Substitutions in a nanobody against a nucleotidyl transferase domain protein

The target was a polymerase nucleotidyl transferase domain-containing protein from an Actinomycetes bacterium: MGLRRQPRRLGRLSGPVGRRVRRHRHDLVAAAADHRVKNLRMFGSVARGEDRPDSDVDPLADLPPGLSLFGLGKVEAELEAILGSRVDLIPAGDLKPGARARAERDLVAL

The starting binder was a nanobody (VHH) of 119 residues: QVQLVESGGGLVQAGGSLRLSCAASGSISRIHAMGWYRQAPGKQRELVAAISYNGITEYADSVKGRFTISRDNAKNTVYLQMNSLKPGDTAVYYCNLGKREGGTLVDYWGQGTQVTVSS

Modelled complex:
């Protein structure tokens, strides 16, 4: 099967926070998956390699149905501890069409 | 340490209203959310309403349209306005604060306030 697949573009995670995301990506994906959070994707300055050492990380993700505010906070706290930076997950379903289009141009799948 | 002080419970007739307050003090950095849970005798504690630090609200289906959670400008106090109360709302109501700490969300609880709705 000669499927065409986009590479993950992990090399684009070239800034100081982006490199930590790349280094810890398997742990981040595993922690998210334990909470049924899927398809973690970086976008914005982190995805473009334009992040600063103090940049927050706001990954896009697919959240399970019925995840509560407290459940989301628990996932974010776990990712934050792994990464060493503030993490606020953005549900993919919450993006407005214009913001989605801009985010999709920059996506780096983990 | 976080201290939560609740007030506003009591006895009320069905159809009546109560307003609960919960003030947080102590080590209150990195708050994710505050809210209210309730527990009736012989039942498990259940979420009633929550509000995140950036104002997103969540309600149990059984209270939607009747209860409203809000925060004041100090951001350390939450209120639960309870309208159209039913006997099934009778429970001990607990304030909860979820704080990001140590790679998880740590829960802090108030001591609870009794709400009794008579028919």
């Amino acid at each position: 099967m000669g499927l065409r697949r986009q590479p993950r573009r992990l090399g684009r995670l070239s800034g100081p926070v982006g490199r930590r995301v790349r280094r810890h990506r398997h742990d981040l994906v595993a922690a998210a998956a334990d909470h049924r959070v899927k398809n973690l994707r970086m976008f914005g300055s982190v995805a473009r390699g334009e992040d600063r050492p103090d940049s927050d990380v706001d990954p896009l993700a697919d959240l399970p149905p019925g995840l509560s505010l407290f459940g989301l906070g628990k996932v974010e706290a776990e990712l934050e501890a792994i990464l060493g930076s503030r993490v606020d997950l953005i549900p993919a379903g919450d993006l407005k069409p214009g913001a989605r289009a801009r985010a999709e141009r920059d996506l780096v799948a983990l | 340490q976080v201290q939560l002080v609740e007030s506003g419970g009591g006895l009320v007739q069905a159809g009546g209203s109560l307003r609960l307050s919960c003030a947080a003090s102590g080590s209150i950095s990195r708050i994710h959310a505050m809210g209210w849970y309730r527990q009736a005798p012989g039942k498990q504690r259940e979420l009633v309403a929550a509000i995140s630090y950036n104002g997103i609200t969540e309600y149990a289906d059984s209270v939607k349209g009747r209860f409203t959670i809000s925060r004041d400008n100090a951001k350390n106090t939450v209120y639960l306005q309870m309208n159209s109360l039913k006997p099934g709302d009778t429970a001990v109501y607990y304030c909860n604060l979820g704080k990001r700490e140590g790679g998880t969300l740590v829960d802090y609880w108030g001591q609870g306030t009794q709400v009794t709705v008579s028919s």

The site combined a nonpolar helical patch, formed by target Leu69, Phe70 and Gly73, with an acidic cluster of target Glu76, Glu80 and Asp88. Binder Ser52, Ile56 and Glu58 lay against Leu69, while binder Ala33, Tyr37, Ala50, Asn96 and Leu105 surrounded Phe70. The binder's Arg30 and Arg100 faced the acids. Numbering is sequential along each chain and follows no antibody scheme.

All structures and binding outcomes described here were computed predictions, not measurements. Each mutant was built on, and compared with, the best design up to that point, called the template.

1. With H32M/G103V, predicted binding came out far weaker than for the starting template. In CDR1, His32 had rested on target Gly73 and hydrogen-bonded to the backbone of target Leu69, while Gly103 in CDR3 had skimmed the target helix. Lost polarity or added bulk could have been responsible, but the mutant could not be placed reliably on the target.

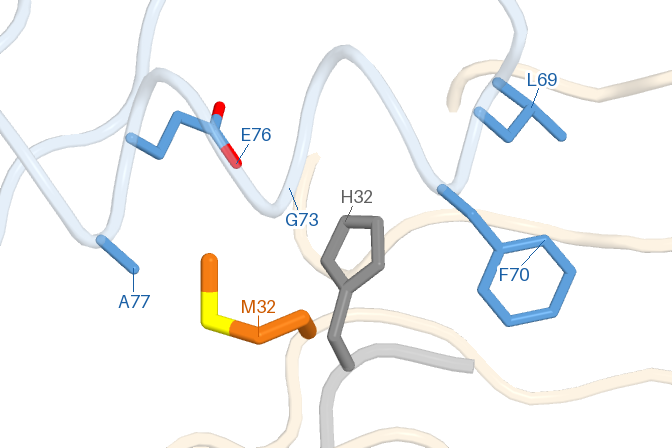
H32M is shown near target Leu69, Phe70 and Gly73, with the old side chain gray, the new one orange and target residues blue. Throughout, dashed lines are the polar contacts of just the one model drawn; the discussion ignores those that don't recur across predictions.

2. With S52I/I56Y in place, the modelled binder appeared to underperform the template by a wide margin. Both original CDR2 residues had lain against target Leu69. Two larger side chains may have crowded that leucine, although no dependable complex emerged to show it.

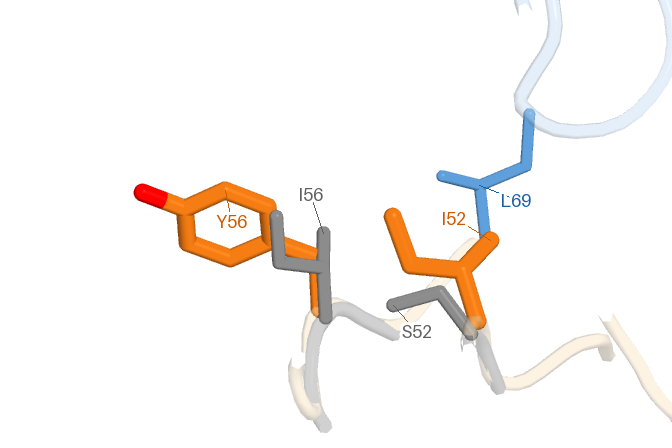
S52I/I56Y is shown beside target Leu69, with the mutant laid onto the template's pose.

3. When I56L was applied, predicted binding stayed about level, and the template was retained. Leucine only grazed target Leu69, where isoleucine had packed against it, suggesting that a looser fit at this position was tolerable.

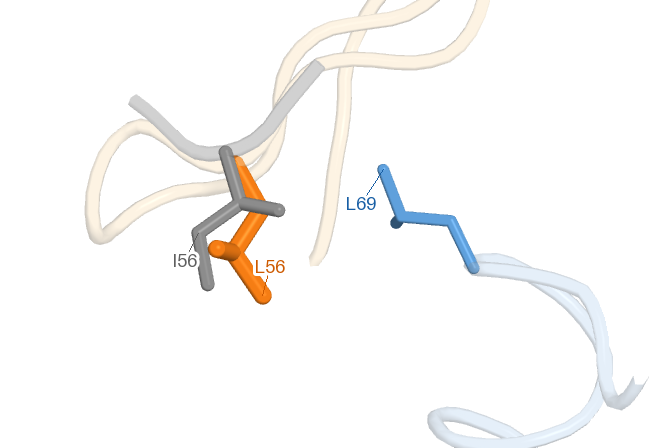
I56L is shown beside target Leu69.

4. S52L/G98Q/T104D greatly weakened predicted binding. Binder Ser52 had contacted target Leu69, Gly98 had brushed target Phe70, and Thr104 had lightly touched target Lys74 and Ala77. The mutant's placement was uncertain. It shared a bulky residue 52 with mutant 2, but neither isolated that change.

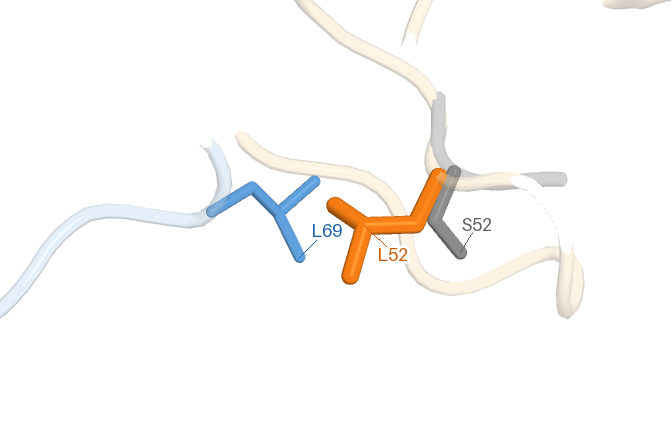
S52L is shown beside target Leu69, with the mutant superposed on the template's pose.

5. With R100T/L105P installed, the nanobody was predicted to be a far inferior binder. Arg100 had formed salt bridges with target Glu76, Glu80 and Asp88, and Leu105 had covered target Phe70, Gly73 and Lys74. No convincing complex formed, plausibly because CDR3 lost both a complementary charge and a nonpolar anchor.

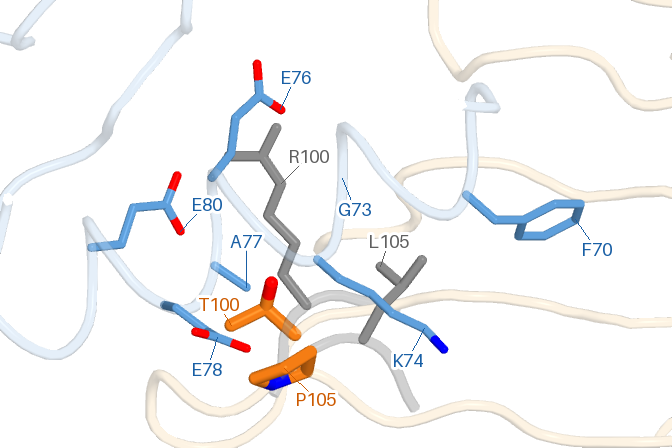
R100T/L105P is shown with target Phe70, Gly73, Lys74, Glu76 and Glu80.

6. With D107E, predicted binding came out stronger than for the template. Asp107 in CDR3 had made no lasting contact, whereas glutamate, longer by one methylene, reached target Phe70. Binder His32 gained a hydrogen bond to the backbone of target Gly73, while binder Tyr37 and Ala50 lost their packing against Phe70. The gains apparently outweighed the losses, and this mutant became the template.

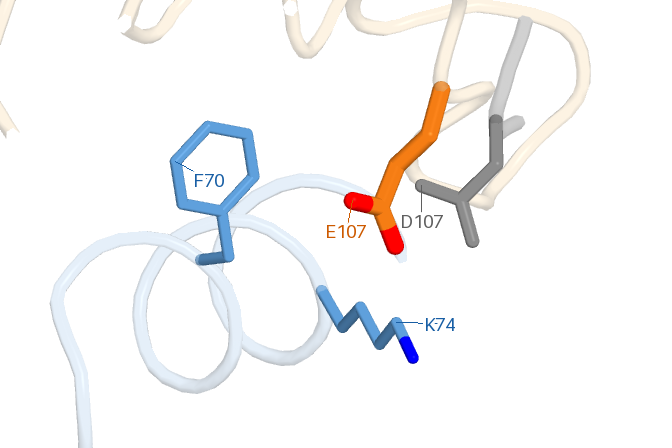
D107E is shown with target Phe70 and Lys74.

7. With S52G/R100L in place, the modelled binder appeared to underperform the template. Leu100 still touched target Ala77 but lacked arginine's salt bridges and its hydrogen bond to the backbone of target Val87. Binder positions 52 and 56 also loosened from target Leu69. A new salt bridge from binder Glu107 to target Lys74 evidently did not compensate.

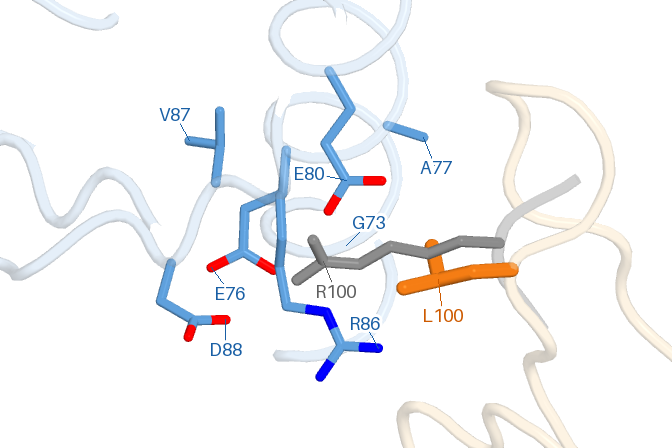
R100L is shown with target Glu76, Ala77, Glu80, Val87 and Asp88.

8. When H32Y/G35P/L97S was applied, predicted binding fell steeply. His32 had hydrogen-bonded to the target backbone at Leu69 and Gly73, while Gly35 and Leu97 had only skirted target Phe70. The mutant found no reliable orientation. Tyrosine may have fitted poorly, or proline and serine may have disturbed the nanobody's own strands.

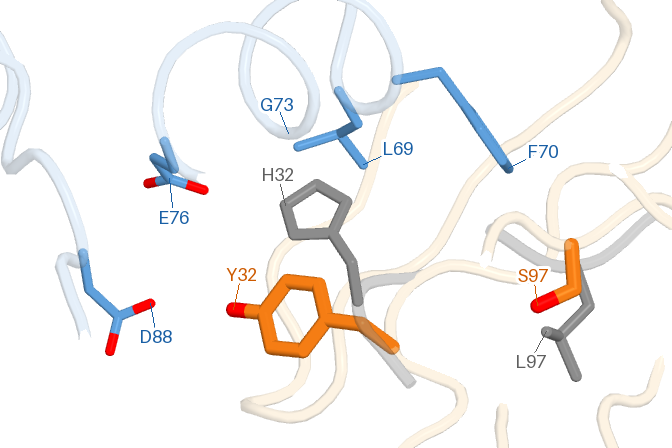
H32Y/L97S is shown near target Leu69, Phe70 and Gly73, with the mutant overlaid on the template's pose.

9. R30N/H32K/R100S improved predicted binding. Lys32 took over much of the role of Arg100, forming salt bridges with target Glu80 and Asp88 and a hydrogen bond to the backbone of target Val87. Ser100 rested on target Ala77 and hydrogen-bonded to Glu80, and position 30 exchanged its salt bridge to Glu80 for a hydrogen bond to target Arg86. In effect, the charge serving the acidic cluster moved from CDR3 to CDR1. All three substitutions were carried forward.

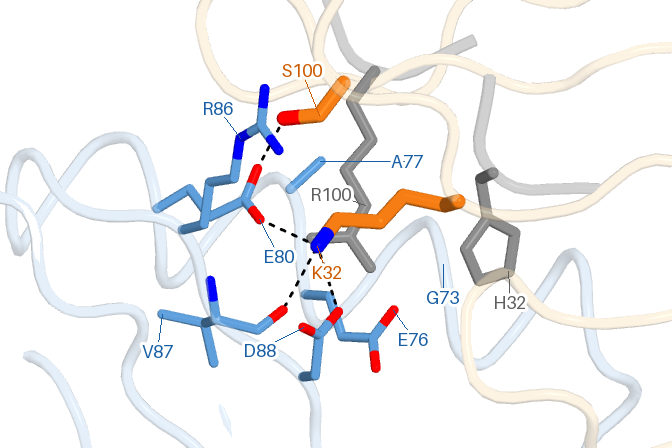
H32K/R100S is shown with target Glu76, Ala77, Glu80, Val87 and Asp88.

10. With S100Q installed, the nanobody was predicted to be an inferior binder. Glutamine kept the contact with target Ala77 but lost the hydrogen bond to target Glu80. Both residues can donate such a bond, so the shorter serine probably held its donor at a more suitable distance.

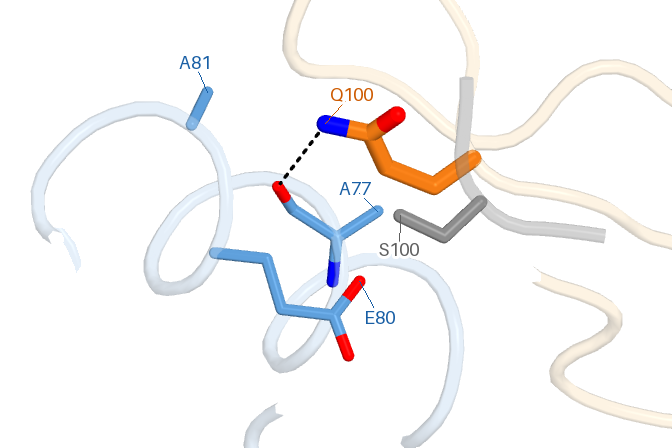
S100Q is shown with target Ala77, Glu80 and Ala81.

11. With K32R, computed binding came out weaker than for the template. Arginine kept the lysine's contacts and added a salt bridge to target Glu76, but it brought its charge close to target Arg86, which lost its hydrogen bond to binder Asn30. Those costs seem to have exceeded the value of the extra ion pair.

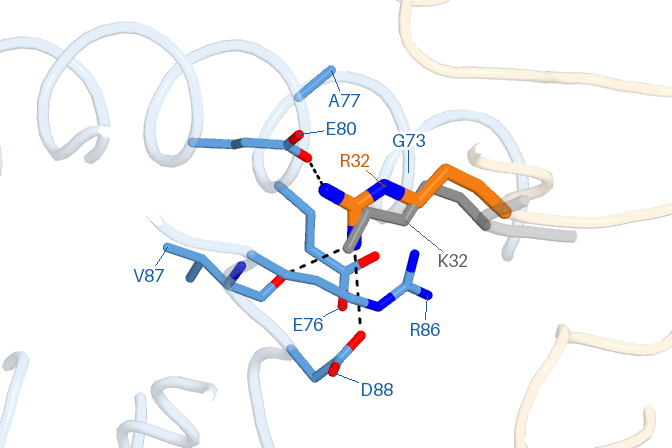
K32R is shown with target Glu76, Glu80, Arg86 and Asp88.

12. With A33V/Y53R in place, the modelled binder appeared to outbind the template. Val33 touched both Leu69 and Phe70 of the target, where alanine had reached only Phe70. Tyr53 had merely brushed target Arg86, whereas Arg53 formed salt bridges with target Asp56 and Asp88. Its nearness to the positive Arg86 was tolerated, as was the loss of binder Asn30's hydrogen bond to that residue. Neither substitution was tested alone, and both entered the template.

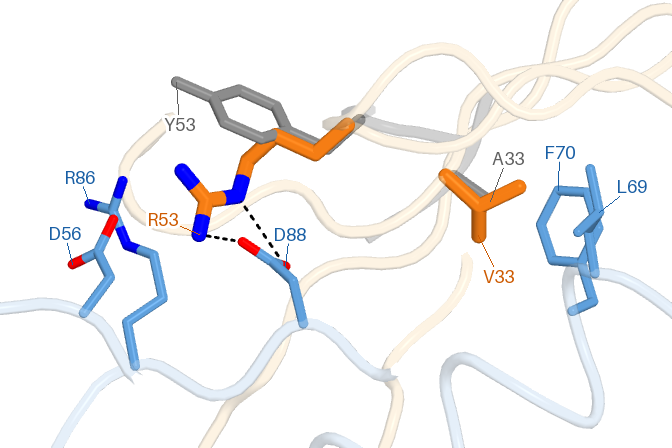
A33V/Y53R is shown with target Asp56, Leu69, Phe70, Arg86 and Asp88.

13. When K32A/T57I was applied, predicted binding went down. Ala32 kept none of the lysine's contacts, while binder position 57 remained at the fringe of target Leu69. Binder Arg53 picked up target Glu80 and the Val87 backbone, but one cation apparently could not do the work of two.

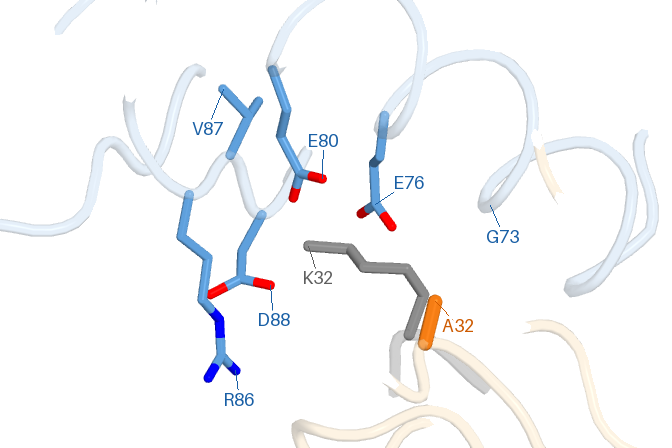
K32A is shown with target Glu76, Glu80, Val87 and Asp88.

14. A50S/G98A/L105F sharply weakened predicted binding. Ser50 lost alanine's contact with target Leu69, yet Ala98 now met target Phe70 and Phe105 extended to target Ala77. The contacts did not explain so large a decline.

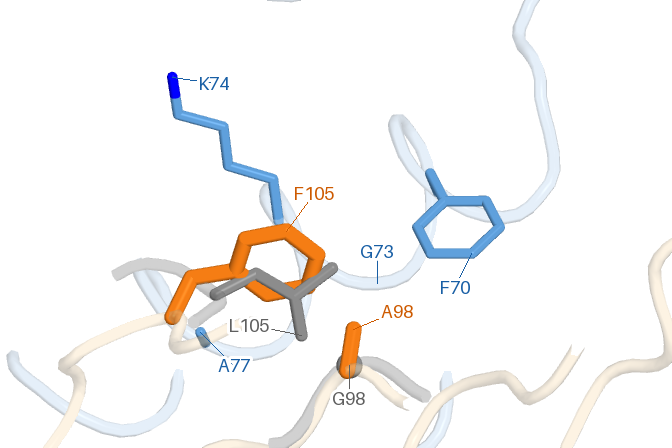
G98A/L105F is shown with target Phe70, Gly73, Lys74 and Ala77.

15. With N54Y/I56E/L97D installed, the nanobody was predicted to be a much poorer binder. Binder Ile56 had lain against target Leu69 and Pro91, whereas Asn54 and Leu97 had made only glancing contacts. Replacing two nonpolar residues with acids may have harmed the interface or the fold, but there was no trustworthy complex to inspect.

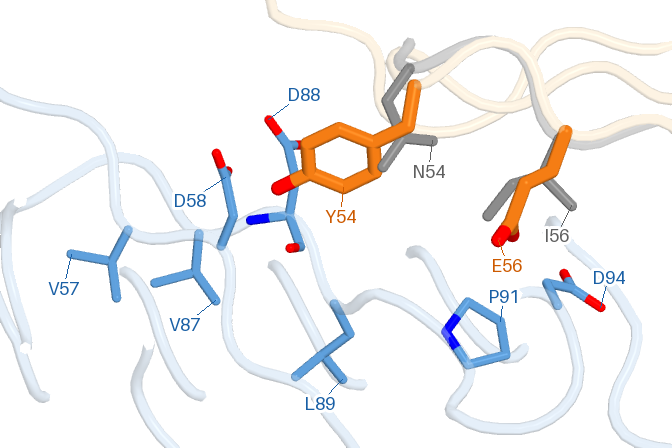
N54Y/I56E is shown near target Asp88, Leu89 and Pro91, with the mutant laid onto the template's pose.

16. With K32M/E58L, predicted binding came out far weaker than for the template. Met32 still touched target Glu76 but, being uncharged, formed no salt bridges. Binder Leu58 lost the glutamate's contact with target Ser68 and its hydrogen bond to the Leu69 backbone, and binder Ile56 lost its packing too. Similar bulk seemingly could not replace the polar groups.

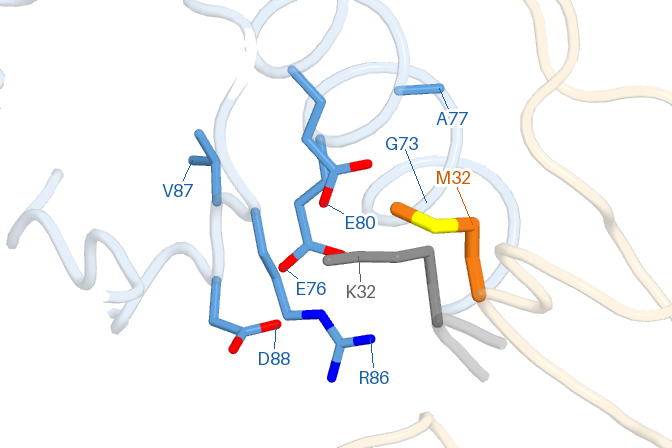
K32M is shown with target Glu76, Glu80, Val87 and Asp88.

17. With R53I/S100Y in place, the modelled binder appeared to fall far short of the template. Ile53 gave up the salt bridges to target Asp56 and Asp88 and found no stable partner. Tyr100 lay against target Ala77 and Glu80, but Glu80 lost its hydrogen bonds to binder positions 30 and 100. Either substitution could have contributed.

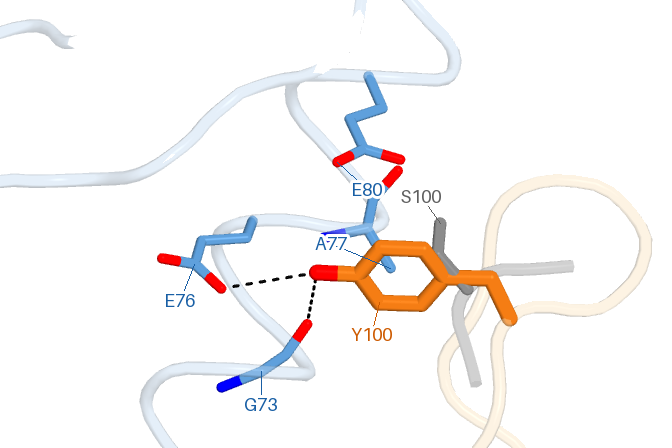
S100Y is shown with target Gly73, Glu76, Ala77 and Glu80.

18. When V33P/L97I was applied, predicted binding stayed roughly flat, and the template was kept. Pro33 held target Phe70 but not Leu69, and Ile97, like leucine, scarcely reached Phe70. This suggested that valine's contact with Leu69 was dispensable.

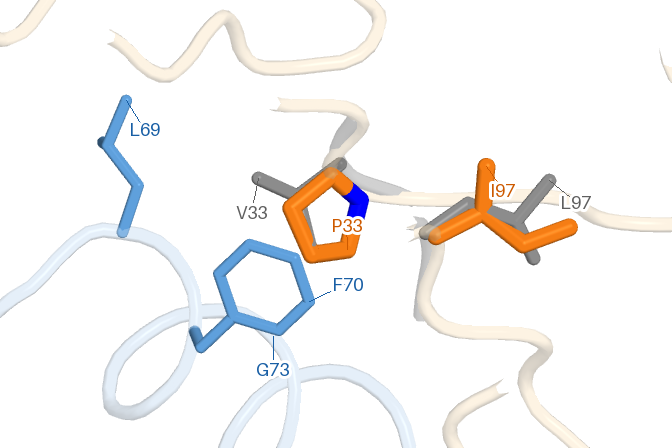
V33P/L97I is shown with target Leu69, Phe70 and Gly73.

19. N30G/N96T/G98A weakened predicted binding. In this template, Asn30 had hydrogen-bonded to target Glu80 and leaned on target Arg86; glycine kept only a faint contact with Arg86. Thr96 and Ala98 both met target Phe70. The lost asparagine contacts were a plausible cause, although G98A had also been present in mutant 14.

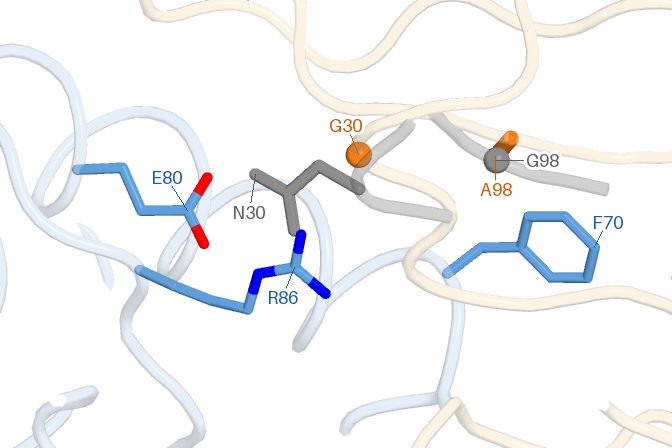
N30G/G98A is shown with target Phe70, Glu80 and Arg86.

The best design was mutant 12, which carried R30N/H32K/A33V/Y53R/R100S/D107E. Its interface was modelled with confidence, and it was predicted to bind far better than the starting nanobody.

Its sequence was: QVQLVESGGGLVQAGGSLRLSCAASGSISNIKVMGWYRQAPGKQRELVAAISRNGITEYADSVKGRFTISRDNAKNTVYLQMNSLKPGDTAVYYCNLGKSEGGTLVEYWGQGTQVTVSS

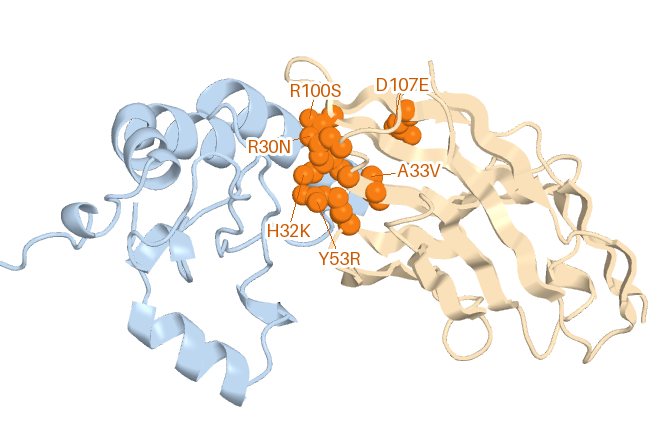
The whole final complex is shown with the target pale blue, the binder pale orange and the side chains that differ from the start as orange spheres.

Against this target, the predictions favored carefully placed positive charge facing the acids. Binder Lys32 served target Glu80, Asp88 and the Val87 backbone, and was preferred to arginine, while binder Arg53 reached target Asp56 and Asp88. Small polar residues, Asn30 and Ser100, supported these charges with hydrogen bonds to target Glu80. Around target Leu69 and Phe70, the favored binder used aliphatic side chains at positions 33, 50, 56 and 105, with some latitude at 33 and 56. Its Asn96 and Glu107 also met Phe70, with glutamate preferred to aspartate at 107, and its Glu58 bonded to the Leu69 backbone.

The predictions disfavored removing a cation from the acidic cluster without supplying another, and trading hydrogen-bonding side chains for nonpolar ones. Mutants with added bulk at binder positions 52, 98 or 105, or a polar residue at 97, also fared poorly, although those changes were only seen alongside others.